The starting design, a 93-residue minibinder, lay against a helix-hairpin-helix DNA-binding motif class 1 domain-containing protein from Chloroflexota, mainly through its first two helices. All structures and binding changes described here were computed, and none was observed experimentally.

Target sequence: MKNDGIIKVFQDIADLLELKGENPYKIRAYHNVVHAIKHLPVEVEQLVAEDRLKEVPGVGEAITKKLTELVTTGRLNYYEKLKAEFPEGVTALLDIPGVGPRTAMLLVTGLGIKSIDELETVIVGGKLAGLPHVGDKTAENILHHIKAMRSRQGLVSEWQG

Starting binder sequence: QINLQALGDFFYANNPEVGRAFQDVVLDDDEEEDEEDEDDEDEEDEDGGSERGQIRRFLRRLKRRIRRDDKISEAEARIYIRIIRRILRRLAQ

Predicted complex (target, then binder):
Amino acid sequence: MKNDGIIKVFQDIADLLELKGENPYKIRAYHNVVHAIKHLPVEVEQLVAEDRLKEVPGVGEAITKKLTELVTTGRLNYYEKLKAEFPEGVTALLDIPGVGPRTAMLLVTGLGIKSIDELETVIVGGKLAGLPHVGDKTAENILHHIKAMRSRQGLVSEWQG
Amino acid sequence: QINLQALGDFFYANNPEVGRAFQDVVLDDDEEEDEEDEDDEDEEDEDGGSERGQIRRFLRRLKRRIRRDDKISEAEARIYIRIIRRILRRLAQ
């Protein structure tokens, strides 16, 4: 698993812990790990293989265990269990820039959507305005980011095709 | 009750390796039953589900983590273990 995938998992953990009202010290520790990984000059896979995770700021025994499991198996049991406590779709919507954990939860529970595609359909159809605390500016920003994400995905597909 | 942020900041400010040990115990979510520490003379696990019991269990884990850390000197470990024992003793009352 490459660093971008690891960052996604650990960022999701921090966001889901926030939704649970978990201890701020714990949430900050996961944010610090994300920050440290974003600034690494090498892949975490390499550091695991070389037993060099102890060189990464904010990475102790607990985080080393999680990173090692994720890199060697492609899955992290802690993350899968935590994710299962929330409705399907929440972590997918967290991929959208400007969509935080509370907004993602609101969109999933209020609209019954499970994916970015479904969210886009709802926004284009104008049904997002029916949710409390979601204004037109927020909907426009979300749609903008979804379209930008898809332009990048389309470019990658055409290049590889 | 016990403020993890203040306590973590205290340990880290006084000894970064003890602060790291504190973080490791906070983030250890896959805890199984732990063997009792031979030096835990003042401790009773009266109520594993209560807030007081949870704090007591956390402090026991922290004590063990500090004691086994190769980067924390024996003299430093002794200081922090004494602090933890005082806290545990007060929780037993």

Binder Leu4, Gln5, Phe22 and Val26 gathered around target Tyr25, while binder Leu27 rested among target Lys26, Ala29, Tyr30 and Ile63. Binder Asp24 hydrogen-bonded to the backbone of target Glu61 and Ala62, and binder Arg65 and Arg68 formed salt bridges with that glutamate. Each variant was built on the baseline, the best design up to that point.

Methionine in place of Gln23, with leucine in place of loop residue Gly48, was predicted to weaken binding. Gln23, in the second helix, had hydrogen-bonded to the backbone of target Gly58, a role methionine could not fill. Gly48 had made no lasting contact. The variant could not be placed reliably, leaving the cause uncertain.

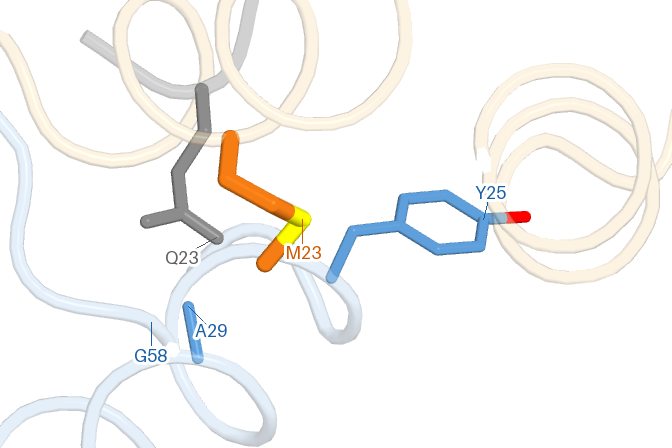
Methionine in place of binder Gln23 near target Tyr25, Ala29 and Gly58, with the old side chain gray, the new one orange and target residues blue. Throughout, dashed lines are the polar contacts of just the one model drawn; a bond that most other predictions lack is treated as absent in the text.

Leucine in place of Gln5, with serine in place of Ala92, seemed to enhance predicted affinity. Gln5, in the first helix, had touched only target Tyr25, whereas leucine also reached Pro24 and Arg28. Binder Asp9 gained a salt bridge to target Arg28, and binder Asp29 lost one to target Lys26. Position 92 stayed off the interface, so the wider nonpolar contact was the likelier cause in this pose. Both swaps entered the baseline.

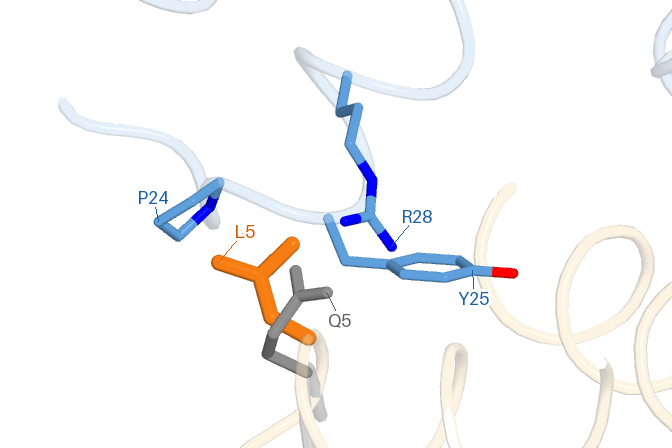
Leucine in place of binder Gln5, with target Pro24, Tyr25 and Arg28.

With glutamate in place of Tyr12 and alanine in place of Leu27, modelled binding to the target was greatly reduced. Tyr12 had no steady contact, but Leu27, at the end of the second helix, had filled the space among target Lys26, Ala29, Tyr30 and Ile63. No dependable pose emerged, perhaps because this baseline relied on that hydrophobic contact.

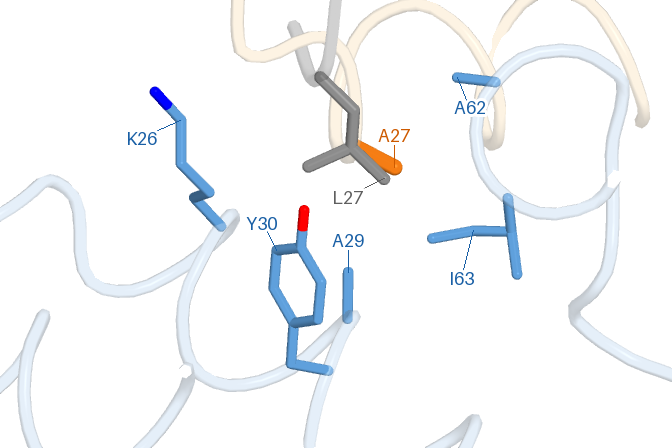
Alanine in place of binder Leu27, with target Lys26, Ala29, Tyr30 and Ile63.

A binder carrying serine in place of Asp9, glycine in place of both Asp24 and Arg65, and alanine in place of Val26 was expected to underperform the baseline. The salt bridges from positions 9 and 65 to target Arg28 and Glu61 disappeared. Gly24 only grazed target Glu61 and Ala62, whose backbone the aspartate had bonded, while Ala26 still touched target Tyr25. The polar losses probably mattered, though none was isolated.

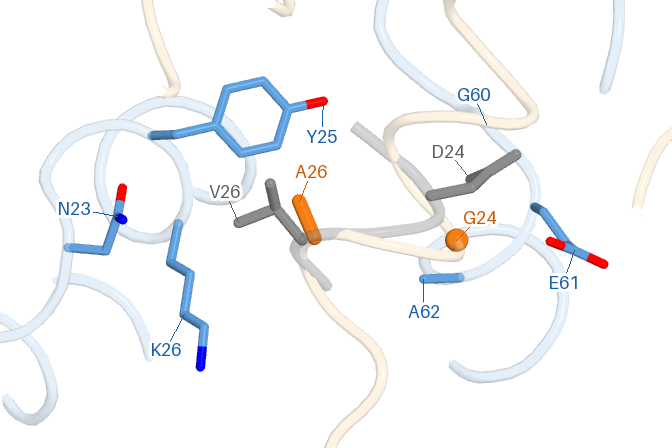
Glycine in place of binder Asp24 and alanine in place of Val26, with target Tyr25, Glu61 and Ala62.

Arginine in place of Pro16, leucine in place of Val26, and alanine in place of both Gln23 and Leu27 were together predicted to weaken binding sharply. Pro16 had been clear of the target, and Val26 had touched target Tyr25. The alanines removed the side chains that had met target Ala29, along with the means of bonding to Gly58. The variant's position on the target was unresolved.

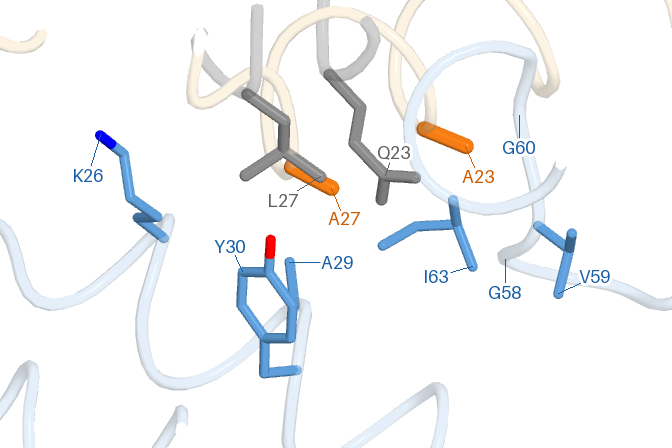
Alanine in place of binder Leu27 and Gln23, with target Ala29, Tyr30, Gly58 and Ile63.

Methionine in place of Tyr12 and lysine in place of Glu74, again with alanine in place of Gln23 and Leu27, seemed to diminish computed affinity severely. Neither Tyr12 nor Glu74 had engaged the target, so suspicion fell on the trimmed second helix, although no trustworthy complex was obtained.

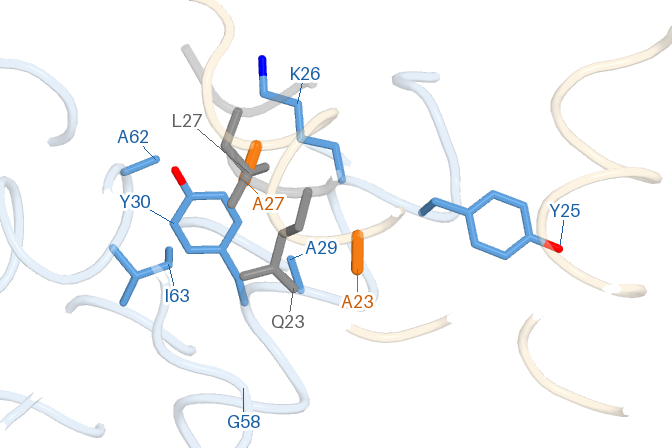
Alanine in place of binder Leu27 and Gln23, with target Tyr25, Lys26, Tyr30 and Gly58.

With phenylalanine in place of Leu5 and alanine in place of Asp24, predicted binding was much reduced, and the pose became uncertain. The rigid ring may have fitted poorly against target Pro24, Tyr25 and Arg28, where leucine had lain. Alanine also lacked the carboxylate to accept hydrogen bonds from the backbone of target Glu61 and Ala62. Either swap could have been responsible.

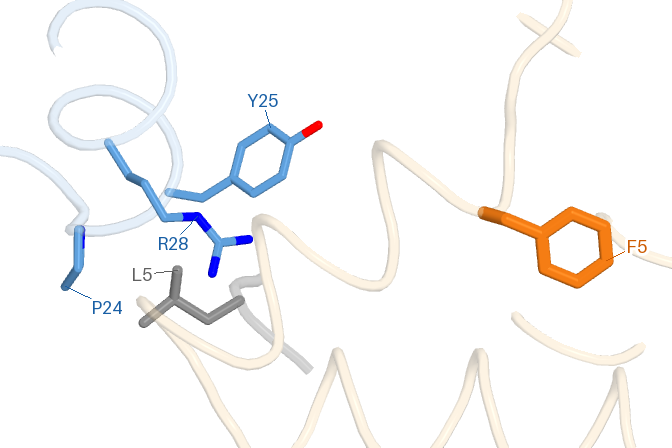
Phenylalanine in place of binder Leu5, laid onto the earlier design's pose, with target Pro24, Tyr25 and Arg28.

With glutamine in place of Leu5, leucine in place of Val26 and alanine in place of Leu27, the binder was expected to fall far short of the baseline. These swaps withdrew leucines from both the target's Pro24 patch and its Tyr30 patch, while adding bulk beside its Tyr25. No convincing arrangement was found.

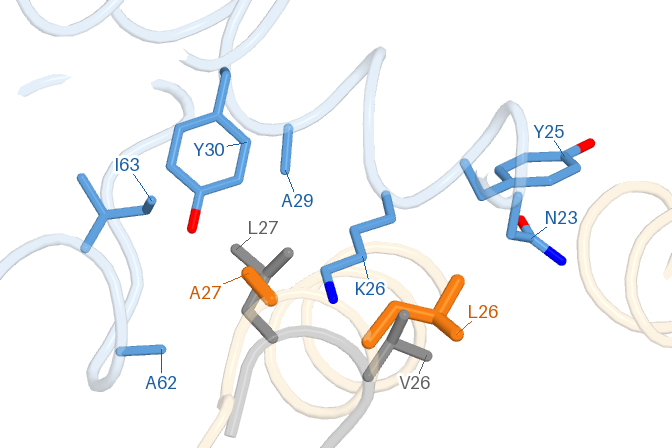
Alanine in place of binder Leu27 and leucine in place of Val26, with target Tyr25, Lys26, Tyr30 and Ile63.

Alanine in place of Leu27, with aspartate in place of Glu46, was predicted to weaken binding greatly, and the variant had no reliable placement. The swap at 46 was conservative and lay in a loop without target contact. This was the clearest indication that this baseline needed leucine against target Tyr30 and Ile63.

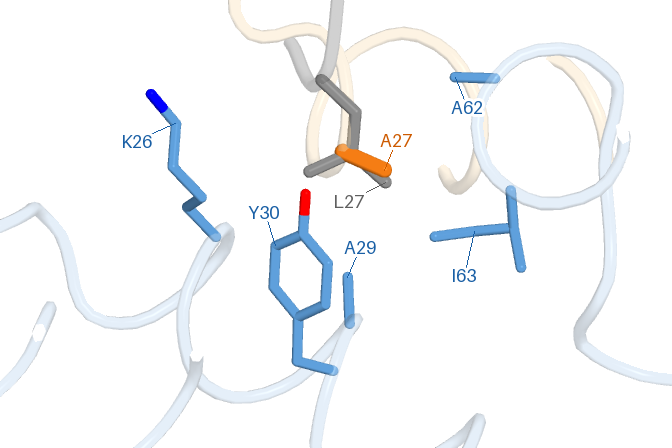
Alanine in place of binder Leu27, with target Lys26, Ala29, Tyr30 and Ile63.

Glutamine in place of Leu5, leucine in place of both Gly19 and Val26, and arginine in place of Lys71 seemed to enhance modelled affinity. The pose shifted, leaving Gln5 touching only target Pro24. Leu19 pressed against target Tyr25, which glycine had merely brushed, and Leu26 spanned target Tyr25 and Lys26. Binder Asp9 left target Arg28 to hydrogen-bond with Tyr25, and binder Tyr12 joined it at that ring. Binder Gln23 lost its bond to target Gly58, and Arg71 scarcely reached target Lys54. Fuller enclosure of the tyrosine plausibly explained the gain, and all these swaps were carried forward.

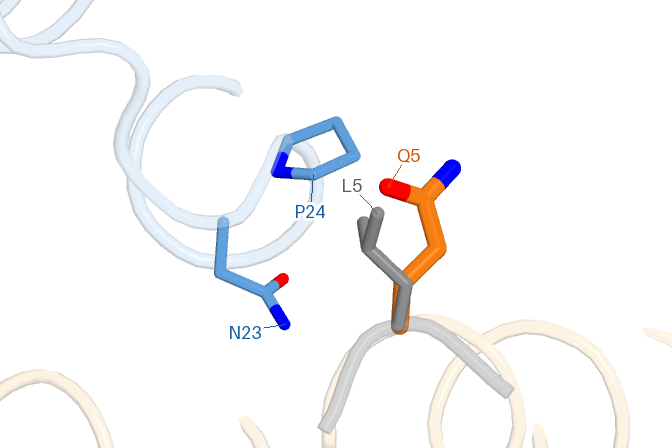
Glutamine in place of binder Leu5, with the old binder laid onto the new pose, beside target Asn23 and Pro24.

With leucine in place of Gln5, tyrosine in place of Asp9, phenylalanine in place of Leu19 and isoleucine in place of Arg68, computed binding was reduced. Leu5 and Phe19 both touched target Tyr25, but Tyr9 bonded to it only through the backbone, and binder Tyr12 and Gln23 no longer lay against it. Ile68 gave up the salt bridge to target Glu61. Crowding around the tyrosine or the lost charge pair may have offset the added nonpolar surface.

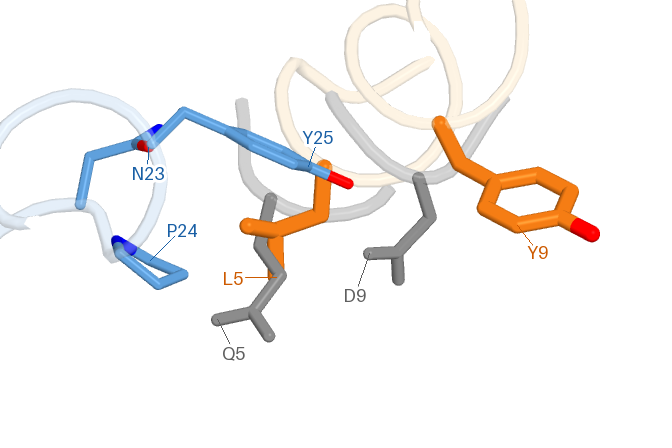
Leucine in place of binder Gln5 and tyrosine in place of Asp9, with target Asn23, Pro24 and Tyr25.

With glutamate in place of Tyr12 and alanine in place of Glu74, the binder was expected to outbind the baseline. Glu12, in the first helix, kept the contact with target Tyr25 and added a hydrogen bond to it and a salt bridge to target Arg28. Position 74 remained out of contact, so the carboxylate was the probable source of the gain, and its earlier poor showing had likely reflected the accompanying loss of Leu27. Both swaps were kept.

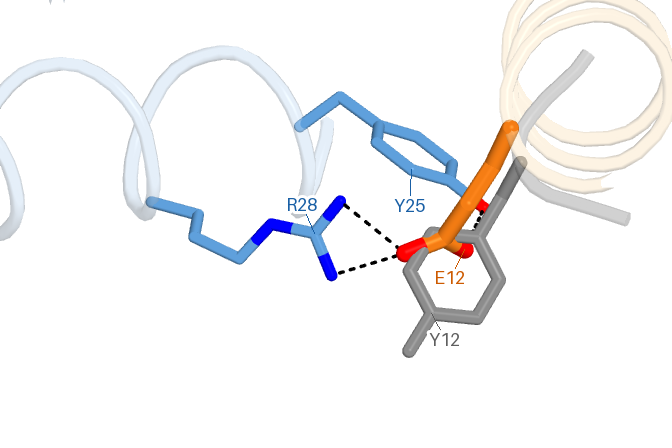
Glutamate in place of binder Tyr12, with target Tyr25 and Arg28.

Asparagine in place of Arg20, with methionine in place of Gln23, had essentially no predicted effect on binding. Position 20 made no steady contact in either form. Methionine gave up glutamine's hydrogen bond to the backbone of target Tyr25 and lay along Tyr25 and Arg28, apparently an even trade. The baseline was unchanged.

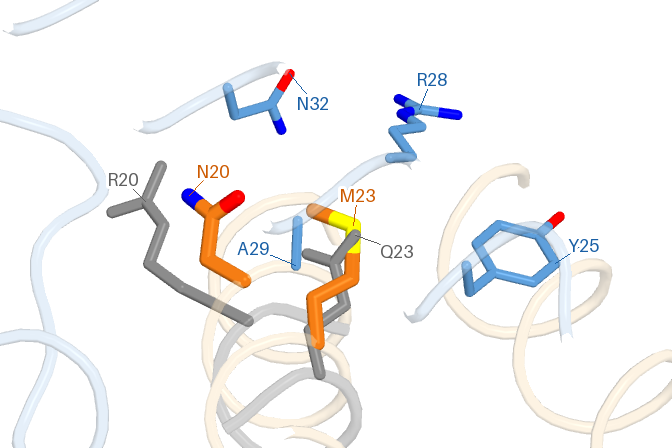
Methionine in place of binder Gln23 and asparagine in place of Arg20, with target Tyr25, Arg28 and Ala29.

Isoleucine in place of Glu12, with valine in place of Leu27, seemed to diminish modelled affinity markedly. Ile12 still touched target Tyr25 but lost the hydrogen bond and the salt bridge to target Arg28. Val27 retained target Tyr30 and Ile63 but no longer reached Ala29. The polar loss looked the larger, although β-branched valine might also have suited the helix poorly.

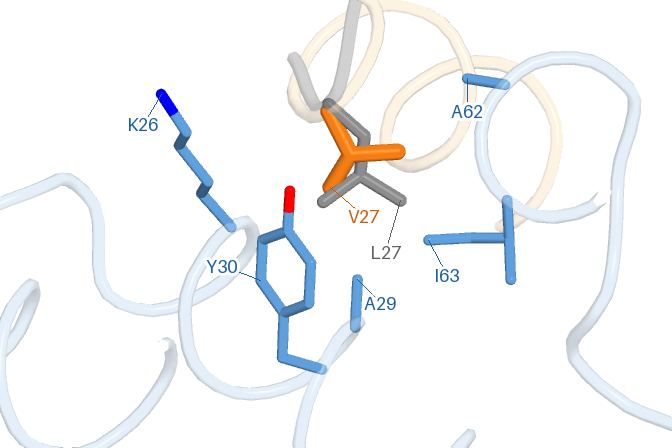
Valine in place of binder Leu27, with target Ala29, Tyr30 and Ile63.

With tyrosine in place of Val25 and proline in place of Leu26, predicted binding was greatly reduced, and no credible pose remained. Val25 had not engaged the target, whereas Leu26 had covered target Tyr25 and Lys26. Proline, lacking an amide hydrogen, may have distorted the second helix as well as sacrificing that contact.

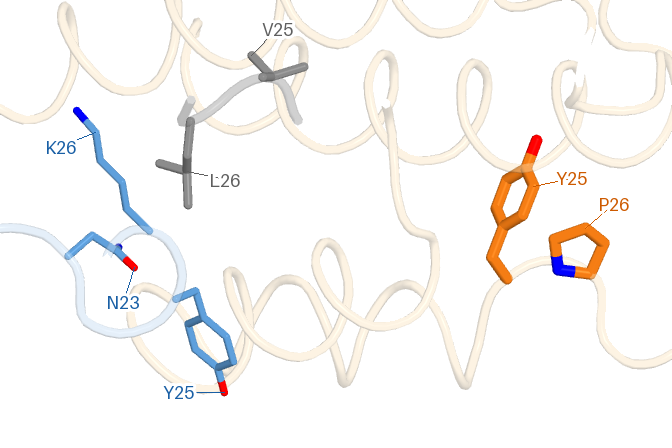
Proline in place of binder Leu26 and tyrosine in place of Val25, laid onto the earlier design's pose, with target Asn23, Tyr25 and Lys26.

Given methionine in place of Gln23 and alanine in place of both Val25 and Leu27, the binder was expected to outbind the baseline. Met23 stretched across target Tyr25, Arg28 and Ala29, and Ala25 made no contact. Ala27 let go of target Ala29 and Ile63 but kept Tyr30 and a backbone hydrogen bond to Lys66. Binder Asp24 gained a bond to the backbone of target Ile63, and binder Gly8 a backbone bond to target Tyr25. The stronger grip on Tyr25 built up since the earlier alanine variants may have made Leu27 dispensable, though no single swap could be credited. All three were retained.

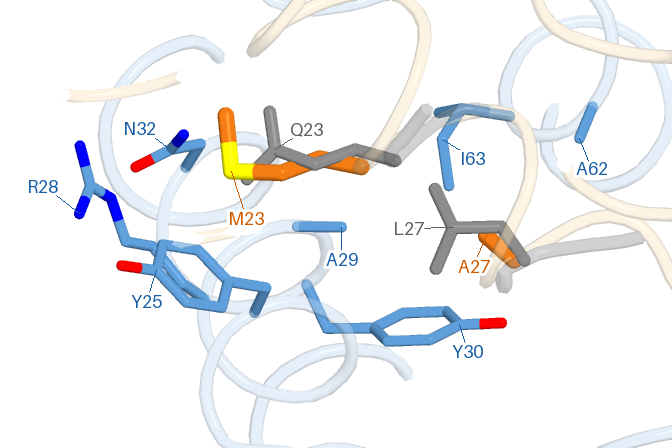
Alanine in place of binder Leu27 and methionine in place of Gln23, with target Tyr25, Arg28, Ala29 and Tyr30.

Leucine in place of both Phe22 and Arg90, with glutamine in place of Asp30, was predicted to weaken binding substantially. Leu22 no longer reached target Tyr25, and in the loop Gln30 turned a salt bridge with target Lys65 into a hydrogen bond. In the last helix, Leu90 lost contact with target Glu61, as did binder Arg89's salt bridge. Any of these losses could have contributed.

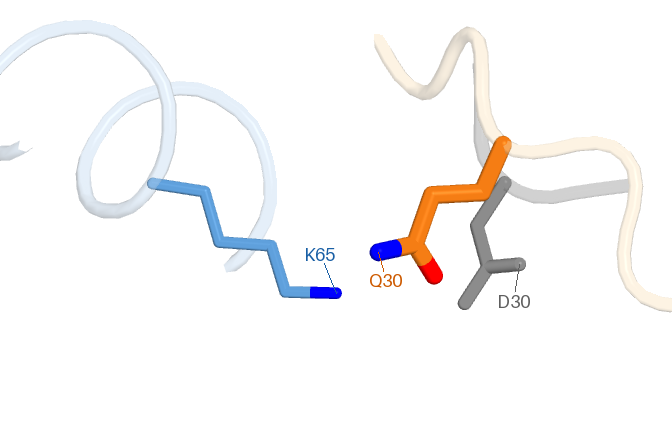
Glutamine in place of binder Asp30, with target Lys65.

Phenylalanine in place of Gln5, with glutamate in place of Ala27, seemed to diminish computed affinity steeply, leaving the pose undetermined. Gln5 had touched target Pro24, where a ring may have been too bulky. Glutamate would have brought charge into the largely nonpolar site by target Tyr30. The two effects were not separated.

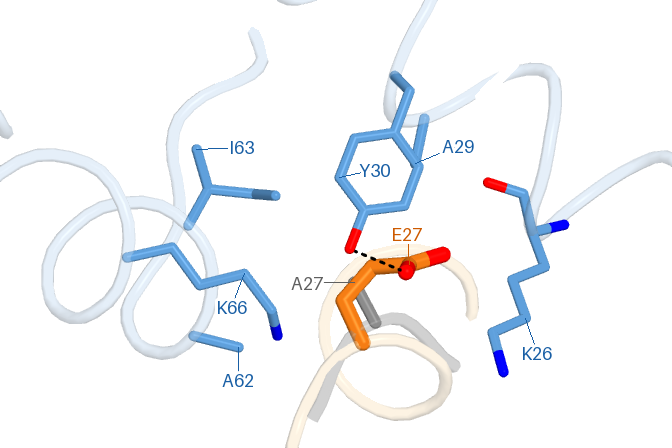
Glutamate in place of binder Ala27, with target Lys26, Tyr30, Ile63 and Lys66.

The best design overall was the baseline that introduced Met23, Ala25 and Ala27 together. Its interface was modelled with confidence, and it was predicted to bind far better than the start.

Final binder sequence: QINLQALGDFFEANNPEVLRAFMDALADDDEEEDEEDEDDEDEEDEDGGSERGQIRRFLRRLKRRIRRDDRISAAEARIYIRIIRRILRRLSQ

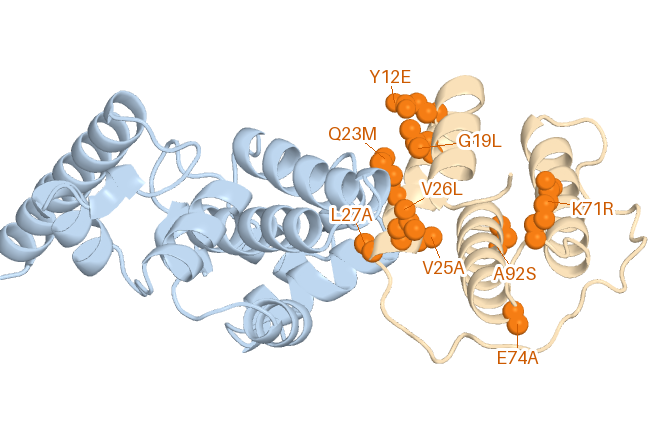
The final complex, with the target pale blue, the binder pale orange and side chains that differ from the start as orange spheres.

The predictions favored a binder that enclosed target Tyr25 with nonpolar side chains at 19, 22, 23 and 26 and hydrogen-bonded to it from Asp9 and Glu12, the latter also pairing with target Arg28. They favored aspartate at 24 against the backbone of target Glu61 to Ile63, acidic loop residues at 29 and 30 facing target Lys66 and Lys65, and arginine near target Glu61. Position 27, beside target Tyr30, suited leucine in the early pose, and alanine only in the later design with Leu19, Glu12 and Met23. Position 5 accepted leucine or glutamine, depending on the pose. Swaps to avoid, each seen only alongside others, were phenylalanine at 5, proline at 26, glutamate at 27, a smaller residue at 22, and removal of the carboxylate at 12 or 24.